# Designing a minibinder for a lantibiotic transport ATP-binding protein

The target is a lantibiotic transport ATP-binding protein from *Streptomyces iranensis*.

Target sequence: MLPGRTARHHLLALAACNGIPRGRVAEVLAEVGLESVARRRAGTYSLGMRQRLGIAAALLGHPPVLVFDEPLNGLDPASAADG

Starting binder: PPSSYPAYKVFSDAEPVPLGDFKNAEVEAYVKDGRLIIFIRARDIEKAIEEVKRYLRSQGYHDIVFIDSEGEVRRL

The predicted pose of the binder on its target:
Amino acid sequence: MLPGRTARHHLLALAACNGIPRGRVAEVLAEVGLESVARRRAGTYSLGMRQRLGIAAALLGHPPVLVFDEPLNGLDPASAADG
Amino acid sequence: PPSSYPAYKVFSDAEPVPLGDFKNAEVEAYVKDGRLIIFIRARDIEKAIEEVKRYLRSQGYHDIVFIDSEGEVRRL
């Protein structure tokens, strides 16, 4: 995602590329709680905001199955990795 | 939900369902609006994804979307 793009613009671009109506973008932003920050540039997003944006992007196409990688004990996934 | 992971809050009203036991993962599953929502906790996430994907496909599930802990999305 381009760093100067907002969450709203990012999702609108994805929706357009997949033939998804514009109204779906507002729905997924509301579902993930990003409405109030949807017009901020994505480069300013915290990790939690980026995670919510990913969920919104995944929800656009009404997928029947969603699978999430939950970090162990709330740790950064990179720091949870081992050999 | 006790976890701060955002997906638990987004799907806080989803109904828990049993999915089975997995060798490479702890798995919690939920249903909301006809959608299956699965959380994986694993030391080796790639092995866990392969095991869970294989199980889901054997049960007739296709079009599986994976979201990593960074919010990056990929189709399984």

All structures and effects on binding described here are computational predictions, not measurements.

## The first helix, the second strand and the loop at 70

Set against the starting binder, A7I/E70A is predicted to bind less well. In the binder's first helix, I7 adds target I55 to alanine's contact with target F68. However, A70 gives up a loop salt bridge to target R50, and binder Y5 loses touch with target F68 and E70. Either change could be responsible. The starting binder remains the working design.

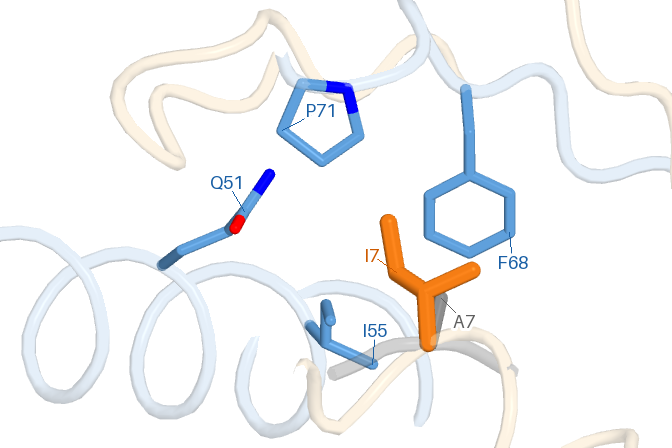
A7I near target Q51, I55, F68 and P71, with the old side chain in gray, the new one in orange and target residues in blue. Dashes in these pictures mark polar contacts in a single prediction; the discussion ignores those that don't recur across predictions.

L36F/E70R versus the working design: equivalent predicted binding, so neither change stays. In the binder's second strand, F36 keeps leucine's backbone hydrogen bonds to target P64 and L66 and its packing against target V65. Binder R70 only grazes target R50, which suggests the original salt bridge is dispensable.

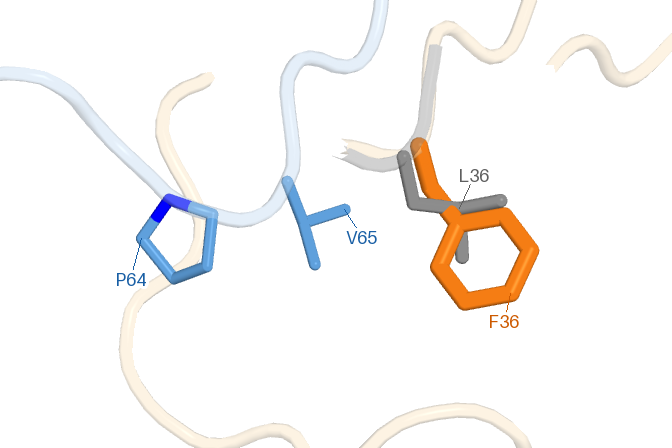
L36F beside target P64 and V65.

With V10A/L36M, binding is likely to be poorer, and the pair is dropped. Methionine preserves the contacts at binder position 36. Alanine at 10, though, no longer reaches target V32 and I55, and binder F11 slips off target L66. Lost hydrophobic packing along the helix is the likelier cause.

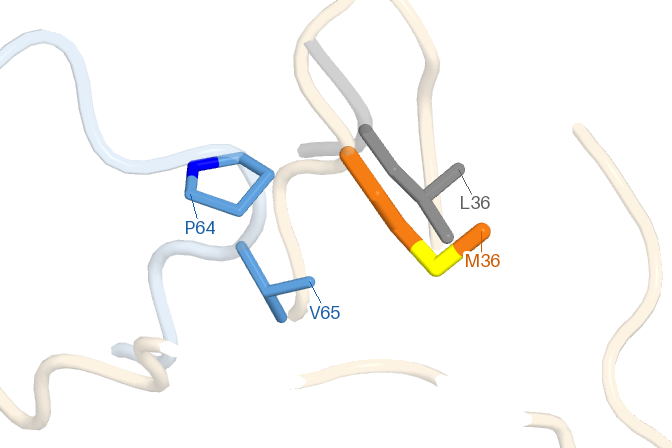
L36M beside target P64 and V65.

The bottom line on E70D: predicted binding is unaffected. The shorter acid loses the salt bridge to target R50 and just brushes target L47 and Q51, so that bridge seems to contribute little overall. The binder keeps E70.

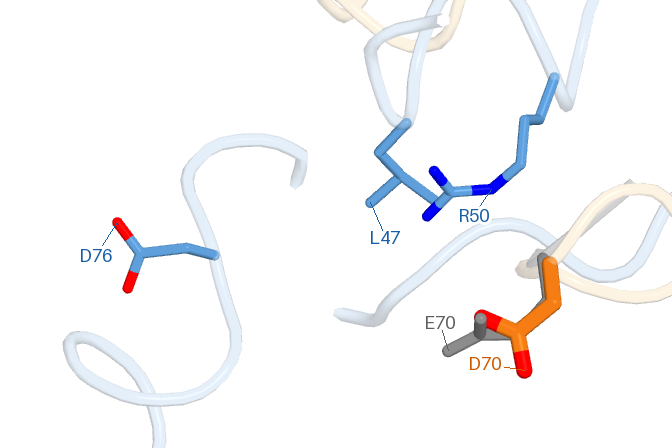
E70D with target L47, R50 and D76.

## The strands flanking target V65 to D69

The affinity of R35K/I67R is estimated to be lower than the working design's, so it is set aside. Binder K35 keeps contact with target L59 but loses P63. In the third strand, R67 gains a hydrogen bond to the backbone of target Q51 but abandons isoleucine's packing on target A58 and L66. Binder Y5 also loses contacts. Placing a charge among hydrophobic residues may be the problem.

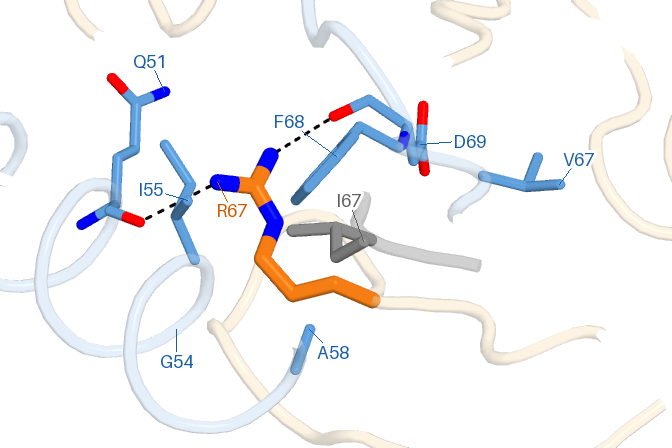
I67R among target Q51, G54, I55, A58 and F68.

Compared with the working design, I64L/F66Y is indistinguishable in predicted binding. Binder L64 touches target V65 as isoleucine did. Binder Y66 retains the ring's packing on target V67 and D69 and adds a hydrogen bond to D69, with no evident benefit. Neither is kept.

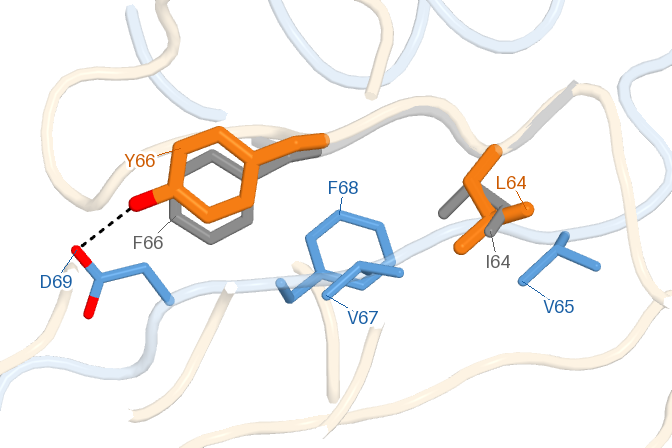
F66Y and I64L along target V65, V67, F68 and D69.

F11L/L36P versus the working design: far weaker predicted binding. Binder F11 lay against target I55, L59, L66 and F68, whereas leucine finds no lasting contact. Proline, which has no backbone NH to donate, costs binder position 36 its hydrogen bond with target P64. Both helix packing and strand pairing suffer, and the pair is discarded.

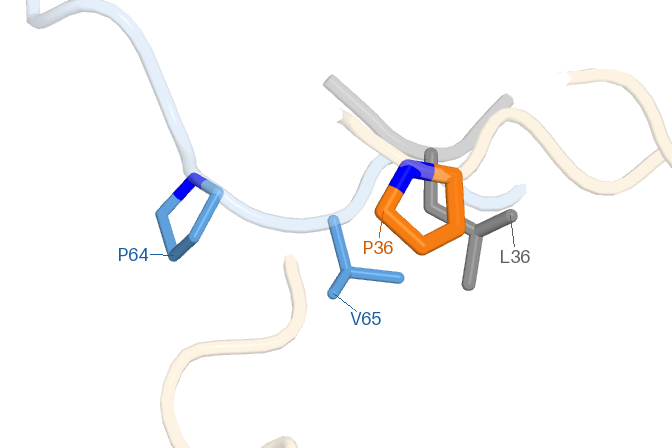
L36P next to target P64 and V65.

## Around target D69 and the P63–P64 loop

If S69R is made, binding is expected to be better. Like serine, this binder loop arginine touches target P71 and hydrogen-bonds to target Q51 through its backbone. It also packs against target D69 and forms a salt bridge with it. A long, positive side chain appears to suit this acidic spot. S69R joins the working design.

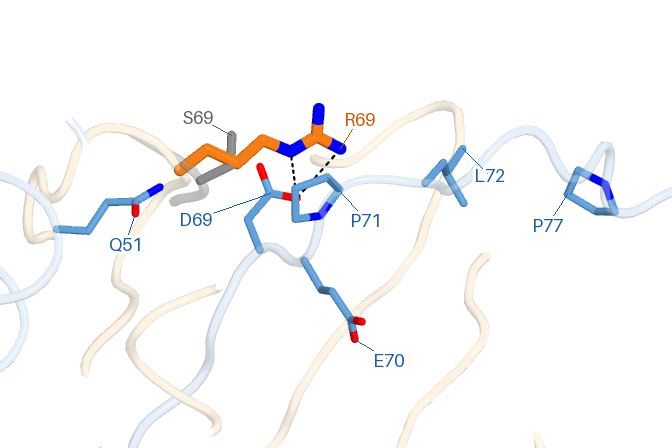
S69R with target Q51, D69, E70 and P71.

The verdict on A7P/R35L: improved predicted binding. Binder P7 reaches target I55 as well as F68. L35 trades arginine's contact with target L59 for V65 and L66, keeps P64, and removes a positive charge near target R24. Closer hydrophobic packing and less repulsion could both help, though the credit cannot be divided. Both changes carry forward.

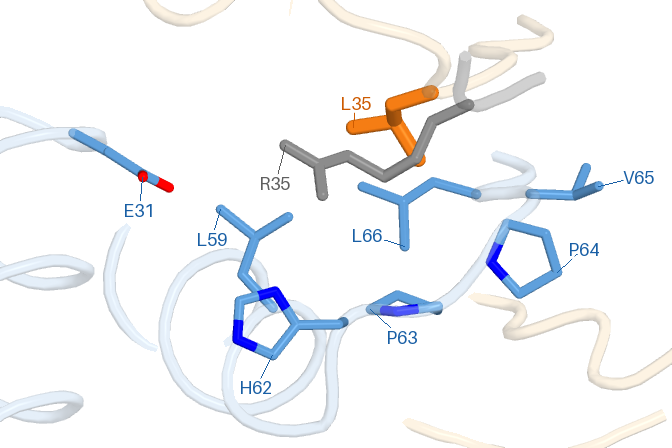
R35L near target L59, P63, P64, V65 and L66.

For F66I, estimated affinity falls below that of the working design. Isoleucine still touches target V67 but misses target D69, and binder Y5 and R69 also lose their packing on that aspartate. A broad aromatic ring seems to fill this site better, so F66 stays.

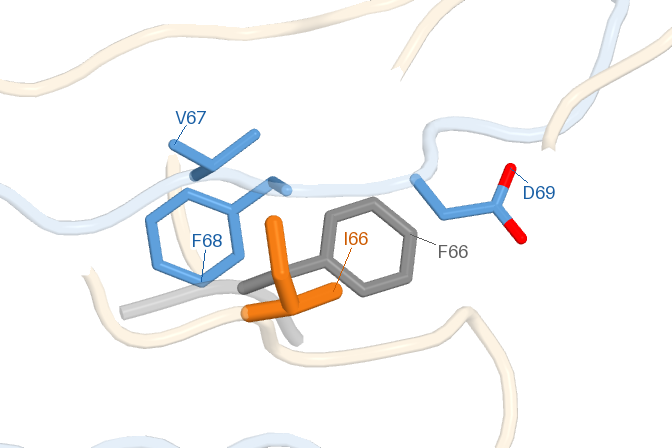
F66I beside target V67, F68 and D69.

Measured against the working design only in prediction, Y8K/D63Y is superior. Binder K8 replaces tyrosine's hydrogen bond to target E70 with a salt bridge. In a binder loop, Y63 spreads across target G61, P63 and P64, where aspartate touched only P64. Aromatic rings often pack well on prolines, so either change could explain the gain. Both enter the working design.

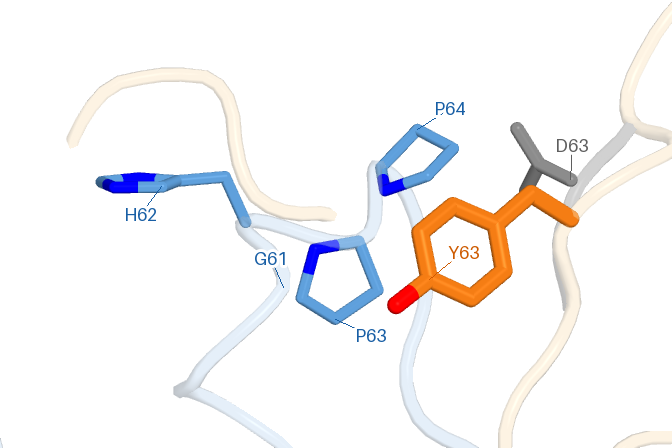
D63Y against target G61, H62, P63 and P64.

I38Y/R69K versus the working design: comparable computed binding, and neither is adopted. Binder Y38 keeps its backbone pairing and its contact with target V67, but loses target V65. K69 still packs on target D69 and P71 without the salt bridge, hinting that length and nearby positive charge matter more than that particular bond.

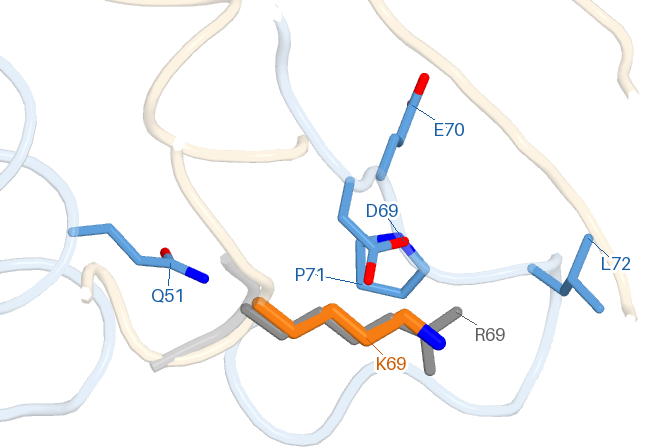
R69K with target Q51, D69, E70 and P71.

## The helix face and the second strand

With P7Y/Y63E, binding is likely to be much poorer, and the pair is dropped. Binder Y7 touches the same target residues as proline (Q51, I55 and F68), but neighboring P6 and K8 lose packing, perhaps displaced by its bulk. Binder E63 retains only target P64, giving up G61 and P63. Either disruption could drive the decline.

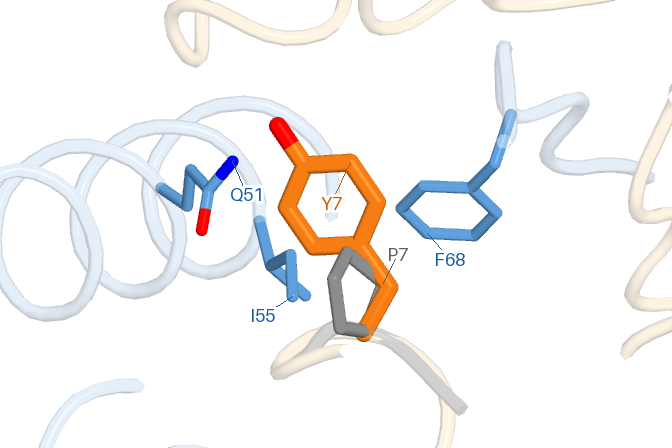
P7Y against target Q51, I55 and F68.

The bottom line on I40L/R54K: no real change in predicted binding. Binder L40 preserves the packing on target V67 and the backbone bonds to target F68 and E70. Position 54, in the binder's second helix, makes no sustained target contact with either side chain. The working design stands.

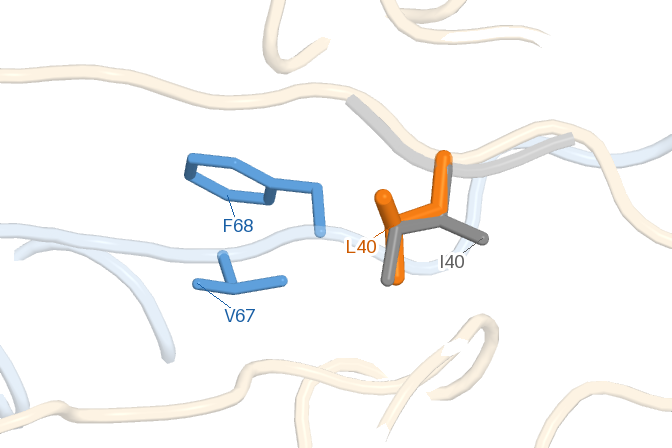
I40L beside target V67 and F68.

The estimated affinity of S4N/K8Y is close to the working design's, and it is not kept. Binder N4 loses only a faint contact with target S79, while Y8 returns to hydrogen bonding with target E70. Giving up the lysine salt bridge costs little here, which points to D63Y as the source of the earlier gain, without proving it.

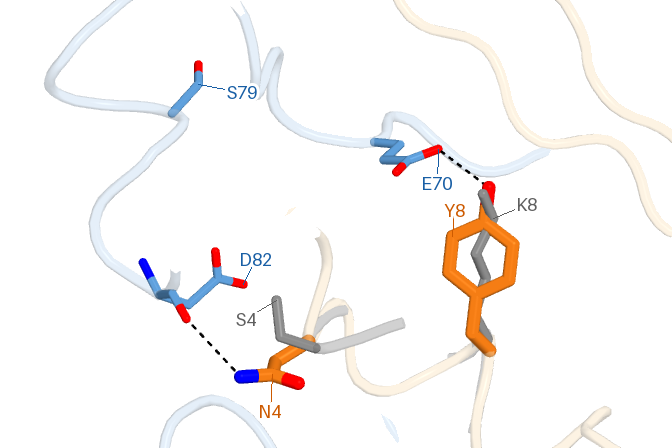
K8Y and S4N with target E70, S79 and D82.

Set against the working design, F11V is predicted to be inferior. Valine loses the ring's contacts with target I55, L66 and F68, and binder P6 and V10 shed contacts too. As leucine's behavior also suggested, a smaller aliphatic side chain seems unable to span this patch. F11 stays.

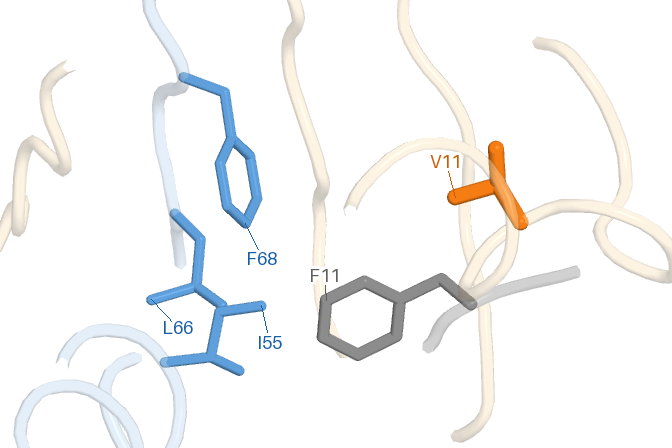
F11V facing target I55, L66 and F68.

## What this target wants

The best design carries A7P/Y8K/R35L/D63Y/S69R. It is predicted to bind far better than the starting binder, and its interface is modelled with confidence.

Final binder: PPSSYPPKKVFSDAEPVPLGDFKNAEVEAYVKDGLLIIFIRARDIEKAIEEVKRYLRSQGYHYIVFIDREGEVRRL

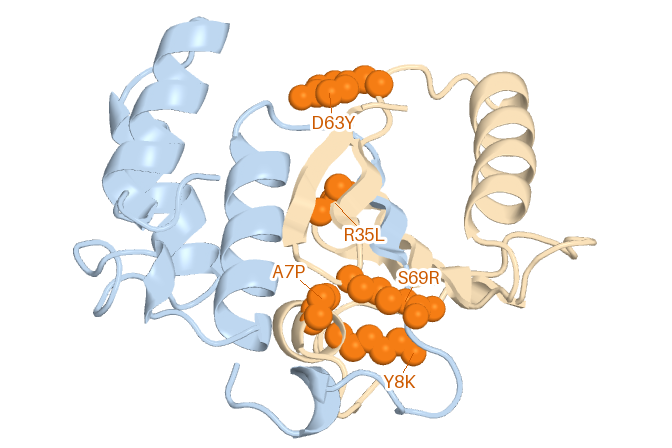
The final complex, with the target in pale blue, the binder in pale orange and side chains that differ from the start as orange spheres.

The predictions favor a binder that pairs with both edges of the target's V65–D69 strand, using the backbones of binder residues 36, 38 and 40 on one side and 65 and 67 on the other. Position 36 appears to tolerate leucine, phenylalanine or methionine, but proline interrupts the pairing.

They also favor hydrophobic cover over target I55, L66 and F68, supplied by binder P7, V10, F11, L35 and I67. The clearest single preferences are for aromatic rings at binder positions 11 and 66, and for a long, positive side chain at 69 beside target D69. Tyrosine at binder position 63, against the target's prolines, is favored on less direct evidence. The salt bridges from binder positions 8 and 70 look optional.

The predictions argue against replacing binder F11 or F66 with smaller aliphatic residues. With less certainty, since these changes came in pairs, they also discourage alanine at binder position 10, arginine at 67, a bulky ring at 7 and an acid at 63.